User: The target is glutathione peroxidase from Pisolithus: MSSAKDIVENAIANRRVVIFAKSYCPYCRASKQLLKELFPPDDVLIFDLDLMEGGQAIQDYIAVKTGKKTVPQTFINGHHIGGNDDLQEAYKNGTLQRVIEGLPA
The starting design is a 70-residue minibinder: SLKQFLDDVAEMARSEEDIIEMFAGYFKKFGEEPTEEDWERMRKLLREKFGYSDEEIEEIFVEAVLRSIQ

Predicted structure:
Amino acid sequence: MSSAKDIVENAIANRRVVIFAKSYCPYCRASKQLLKELFPPDDVLIFDLDLMEGGQAIQDYIAVKTGKKTVPQTFINGHHIGGNDDLQEAYKNGTLQRVIEGLPA
Amino acid sequence: SLKQFLDDVAEMARSEEDIIEMFAGYFKKFGEEPTEEDWERMRKLLREKFGYSDEEIEEIFVEAVLRSIQ
Repeated sequence: MSSAKDIVENAIANRRVVIFAKSYCPYCRASKQLLKELFPPDDVLIFDLDLMEGGQAIQDYIAVKTGKKTVPQTFINGHHIGGNDDLQEAYKNGTLQRVIEGLPA
Repeated sequence: SLKQFLDDVAEMARSEEDIIEMFAGYFKKFGEEPTEEDWERMRKLLREKFGYSDEEIEEIFVEAVLRSIQ
């Protein structure tokens, strides 16, 4: 049986883009839209935590890991990008491009 | 408050653009992420008062969110 930690760490380690979201949240939808414009669909793993068993445990683990209790939370190439505001800003200022290329954010 | 904001939208908005700008201003001004219940109250207003479909409501909220961080 996989723990919330195992689920999160395996996803982040093995997928280029991971977003932890809730299906009802427009901030999450804005982040999902941007990620789908930037990455092939096969690169993006989406967790809609409100629609899955163990979603709260996953969100709790992410809060311990990142200090952020909110959704969305996006990871790219293993780096924590943050919530929707963080993702949109990183895209606008070129930081996201550097993370995609493997440079520090 | 959310209730007063929604009353203002019901009274003053005349178009989809009005609604988007009012919600964007609300999101920018207060800075707190609405709860699931808050989102449902907002959706209920747009559905029942203005007749939008769920798809239209989603598009309105995403646009308002994006404008709020400009």
Where do they meet?

Expert: The site centres on target Y24, P26, Y27, R29 and A30 and extends to D85 and Q88. Binder helix 3 lies against the Y24 end, with its W39 touching target Y24, P26 and Y27, while helix 4 runs across the rest. All structures and outcomes here are computed predictions, untested by experiment.

User: What does the binder replacement E58P do?

Expert: E58, in helix 4, rests against target R29 and forms a salt bridge with it. Proline is predicted to impair binding severely. No reliable pose emerges, perhaps because proline removes the charge and can distort the helix.

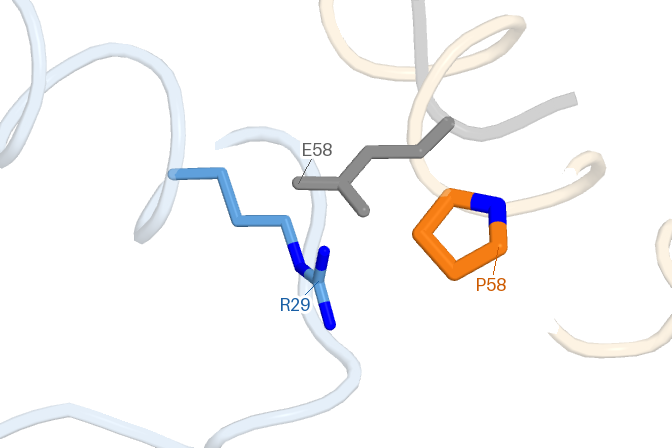
E58P beside target R29, with the old side chain gray, the new one orange and target residues blue. Dashes in these pictures mark polar contacts in a single prediction; the discussion ignores those that don't recur across predictions.

User: And F27W?

Expert: Binder F27, in helix 2, only grazes target Y27. By the model, this design is less likely to bind. Its placement is uncertain, but a larger ring may not fit here.

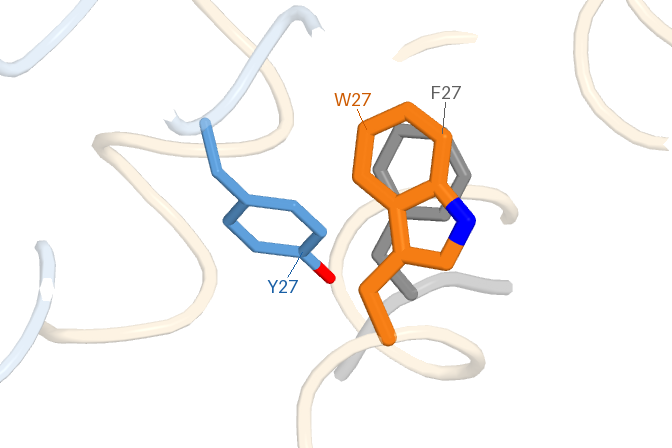
F27W beside target Y27.

User: What about E36W?

Expert: E36, in helix 3, lies against target Y24. Predicted binding suffers greatly with tryptophan. The model finds no dependable arrangement; a bulky ring may suit this spot poorly.

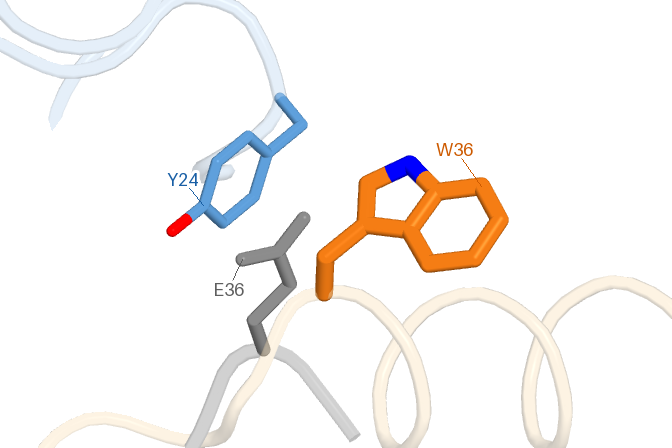
E36W beside target Y24.

User: How does F61E fare?

Expert: F61, in helix 4, covers target P26. The replacement is predicted to impair binding. Glutamate still touches P26 and adds a salt bridge to target R29, which apparently cannot make up for losing a nonpolar partner for the proline ring.

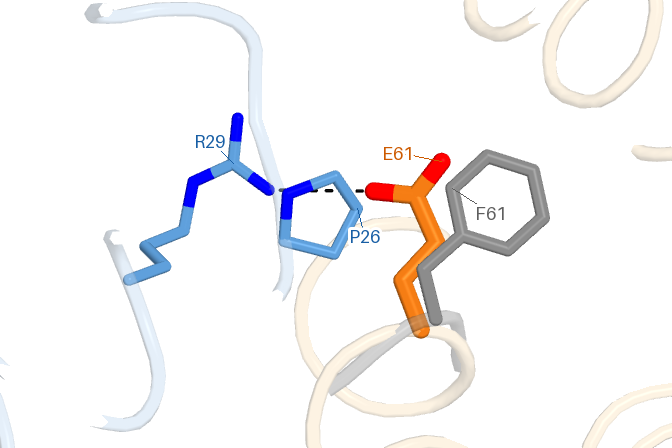
F61E with target P26 and R29.

User: What happens with E36V?

Expert: Valine takes the place of the glutamate against target Y24. The model rates this design far less likely to bind. Its pose is unresolved, though a short, branched side chain could reach poorly and weaken the helix.

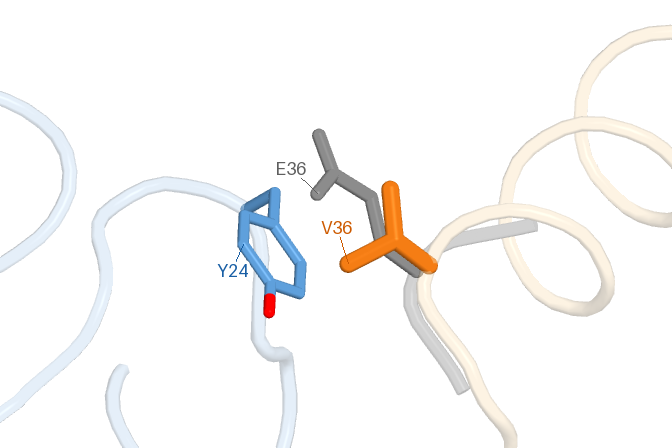
E36V laid onto the earlier design's pose, beside target Y24.

User: And E58K?

Expert: This reverses the charge that pairs with target R29. It is predicted to impair binding sharply. No trustworthy complex results, plausibly because lysine and arginine repel.

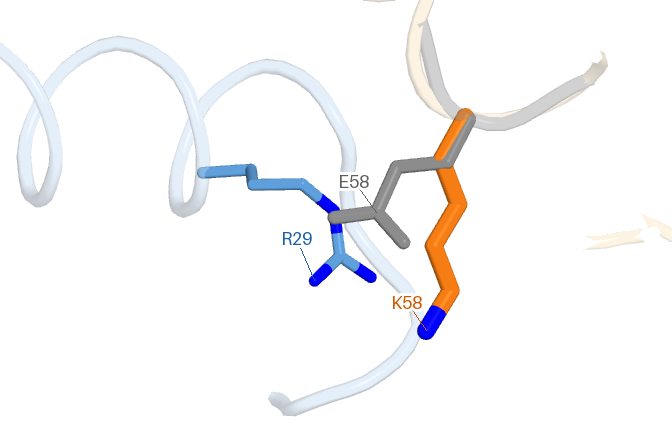
E58K laid onto the earlier design's pose, beside target R29.

User: What does R43L do?

Expert: R43, in helix 3, hydrogen-bonds to the backbone of target Y24. With leucine, binding becomes much less likely, by the model. The binder has no settled position, possibly because leucine's side chain cannot supply that hydrogen bond.

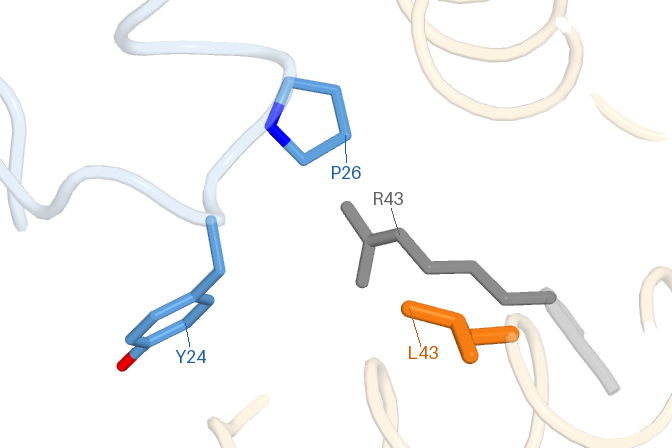
R43L with target Y24 and P26.

User: How about E36I?

Expert: Isoleucine replaces the glutamate touching target Y24. A large impairment of binding is predicted. The pose is unreliable, but alongside valine and tryptophan, this suggests that hydrophobic side chains are unwelcome here.

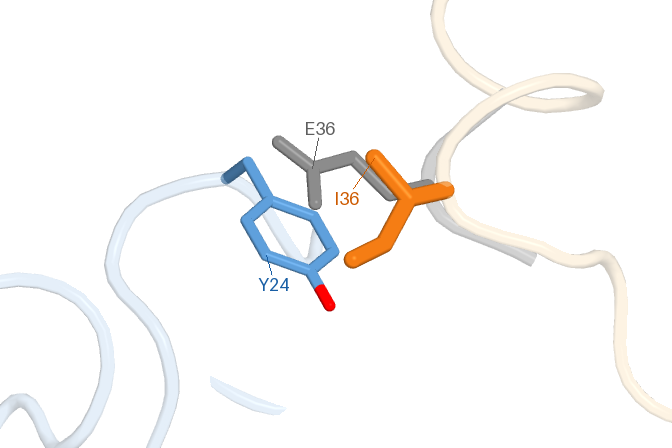
E36I laid onto the earlier design's pose, beside target Y24.

User: And L66Y?

Expert: L66, in helix 4, contacts target Q88. By the model, tyrosine makes binding far less likely. There is no clear pose to inspect; the ring may be too large.

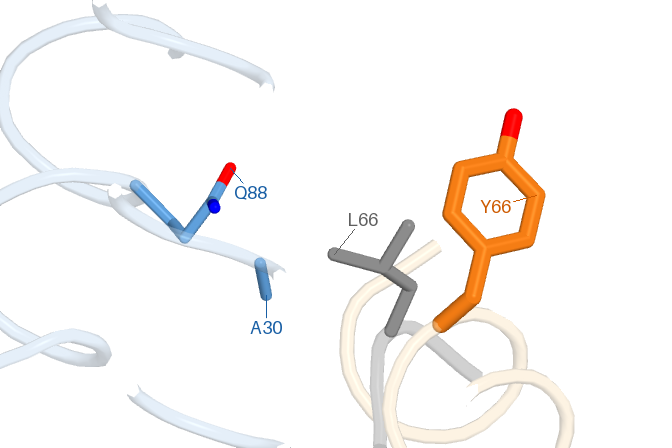
L66Y with target A30 and Q88.

User: How does E58Q fare?

Expert: Glutamine keeps the size of the glutamate paired with target R29 but has no charge. It is predicted to impair binding greatly. The binder's placement is left in doubt, which suggests that the negative charge itself matters.

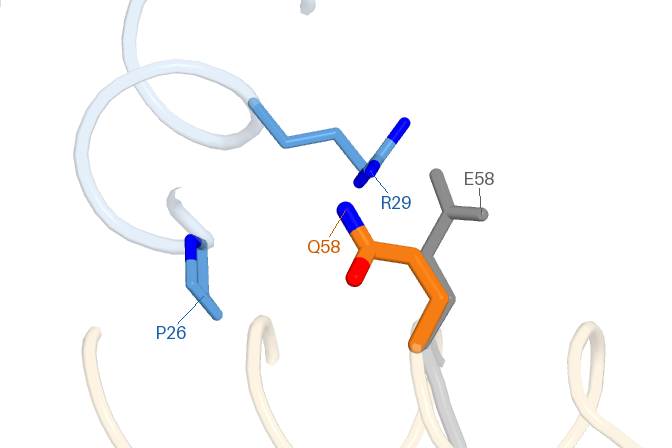
E58Q laid onto the earlier design's pose, with target P26 and R29.

User: What comes of I69N?

Expert: I69, near the end of helix 4, leans on target D85 and Q88. Asparagine is predicted to impair binding heavily. The model cannot place this design with confidence, hinting that nonpolar bulk matters even against these polar residues.

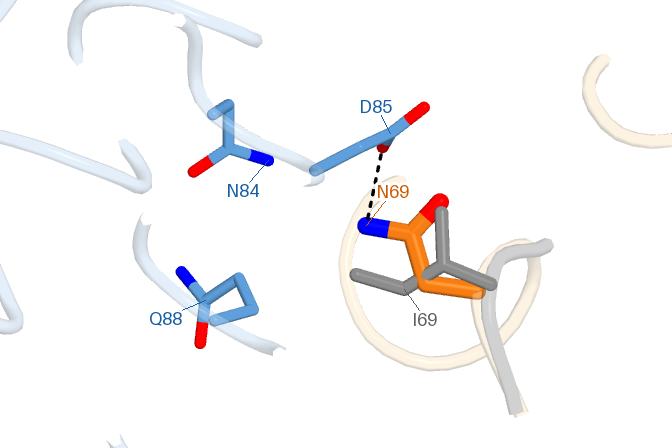
I69N with target N84, D85 and Q88.

User: What about E36K?

Expert: This reverses the charge lying against target Y24. It is predicted to improve binding greatly, displacing the start as the best design so far, and K36 is carried forward. Lysine touches the same Y24, so the contacts alone do not explain the gain. Its flexible chain and positive tip may suit the aromatic ring better than an acidic or hydrophobic group does.

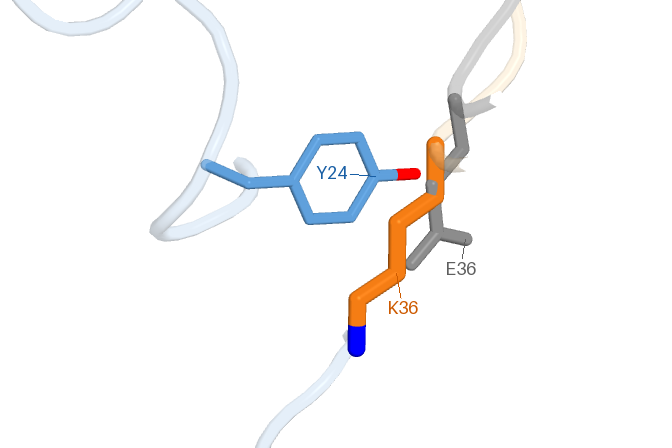
E36K beside target Y24.

User: With K36 in place, what does E58D do?

Expert: Aspartate shortens the acidic side chain paired with target R29. Predicted binding is about level with the best design so far, so E58 stays. D58 keeps both the contact and the salt bridge, although binder R43 loses its hydrogen bond to target Y24. Charge seems to count for more than length at position 58.

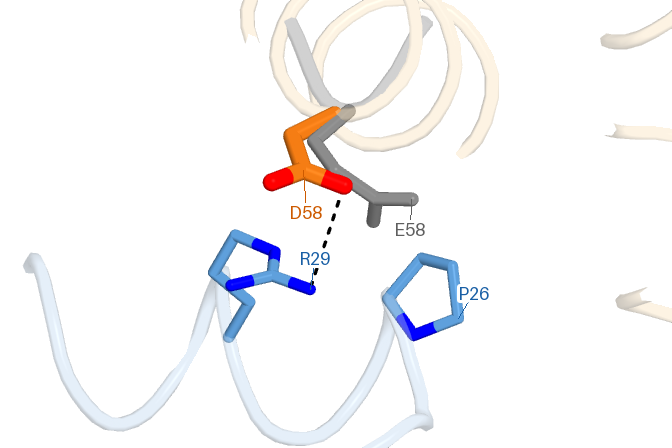
E58D with target P26 and R29.

User: And F27Y?

Expert: This adds a hydroxyl to the binder ring that brushes target Y27. The design is far less likely to bind, by the model. The new tyrosine still hardly reaches the target, and binder E33 loses a contact with target T70. That explains little; the hydroxyl may disturb the binder's own packing.

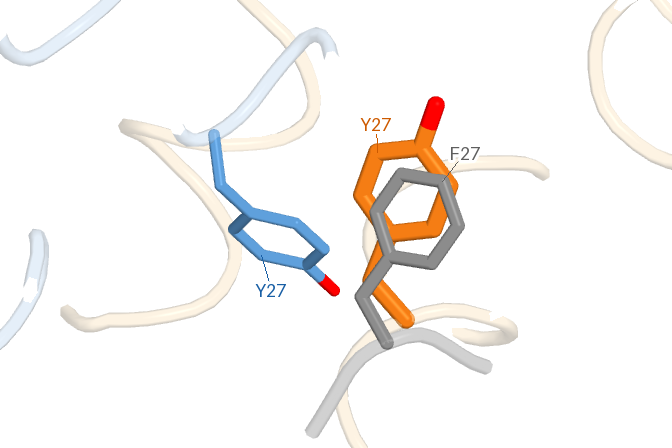
F27Y beside target Y27.

User: What happens with V62M?

Expert: V62, in helix 4, sits against target R29 and A30. Methionine is predicted to impair binding severely. It touches both, but binder E58 no longer lies snugly on R29, and binder L66 leaves target Q88. The longer side chain may prop the helix away.

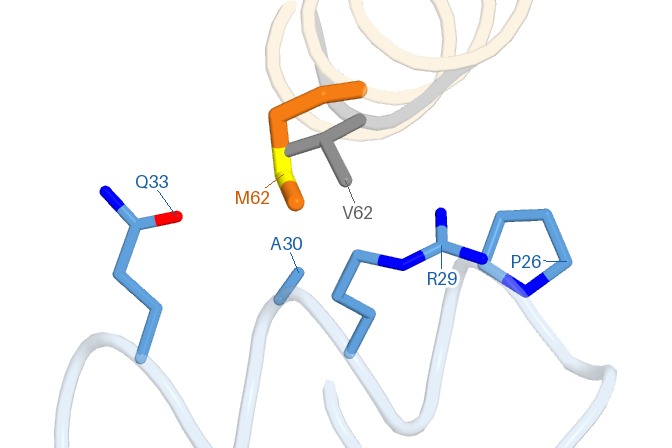
V62M with target P26, R29, A30 and Q33.

User: What about E58P, now alongside K36?

Expert: Proline again replaces the salt-bridge partner of target R29. By the model, binding is much less likely than for the best design so far. P58 touches R29, while binder E59 takes over the salt bridge and hydrogen-bonds to target Q33. However, binder R43 loses its bond to target Y24, and binder E33 its contact with target T70. A neighbouring acid apparently cannot offset a proline in this helix.

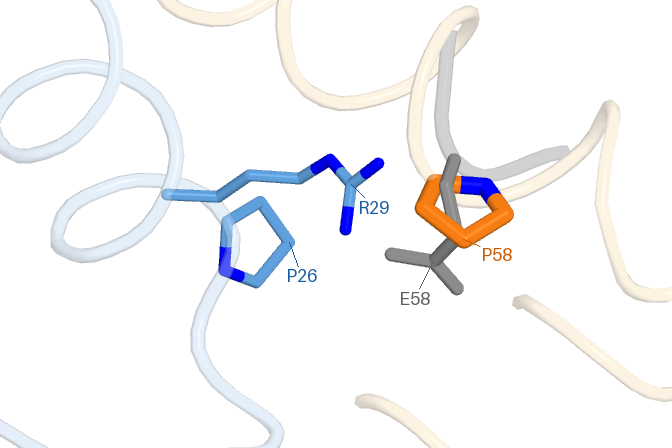
E58P with target P26 and R29.

User: And V62Y?

Expert: An aromatic ring replaces the valine against target R29 and A30. Predicted binding falls steeply. Tyrosine touches target A30 and Q33 instead, and the same E58 and L66 contacts disappear as with methionine. Both results suggest there is room only for a small side chain.

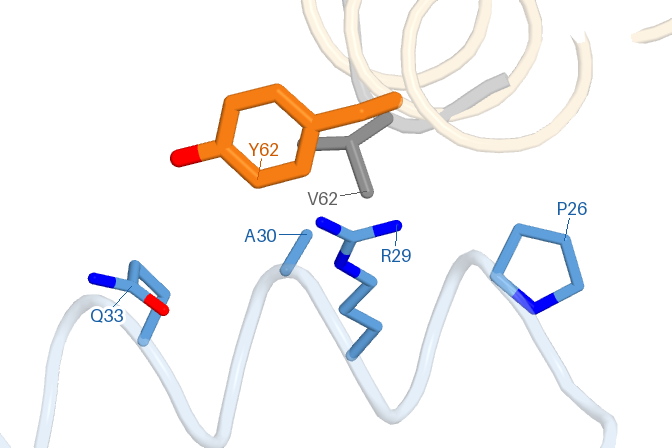
V62Y with target P26, R29, A30 and Q33.

User: How does F61L fare?

Expert: Leucine replaces the ring covering target P26. It is predicted to improve binding, making this the best design so far, and L61 is kept. Leucine still touches P26, while binder L66 gains target A30 and binder E33 loses target T70. A smaller nonpolar side chain may let helix 4 settle closer.

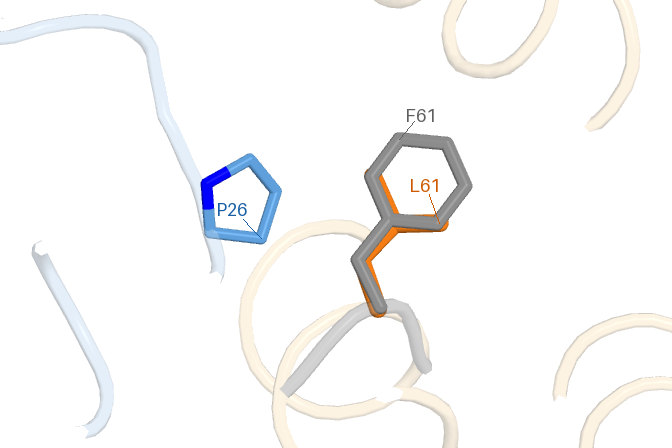
F61L beside target P26.

User: Which design is best overall?

Expert: The one carrying E36K and F61L: SLKQFLDDVAEMARSEEDIIEMFAGYFKKFGEEPTKEDWERMRKLLREKFGYSDEEIEEILVEAVLRSIQ
By the model, it is far more likely to bind than the start, and its interface is predicted with confidence.

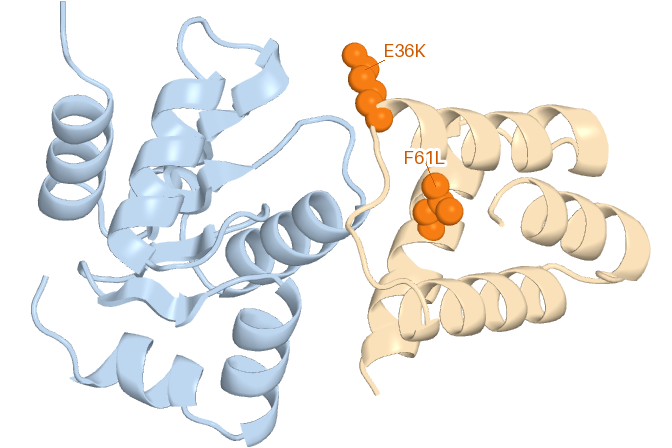
The final complex, with the target pale blue, the binder pale orange and the E36K and F61L side chains as orange spheres.

User: What does this target want from a binder?

Expert: The predictions favor nonpolar cover for target P26, Y27 and A30, with charged residues alongside. In binder helix 4, that means leucine at 61 over P26, a small valine at 62 against R29 and A30, and L66 and I69 reaching toward target Q88. Binder W39 and V65 also cover P26 and Y27, though no replacement tests them. At target Y24, the model prefers lysine at binder position 36 and arginine at 43, while target R29 calls for glutamate or aspartate at 58.

The predictions disfavor hydrophobic residues at 36, leucine at 43, a neutral or positive residue or proline at 58, and polar replacements at 61 or 69. They also argue against larger side chains at binder positions 62, 66 and even 27, which scarcely meets the target.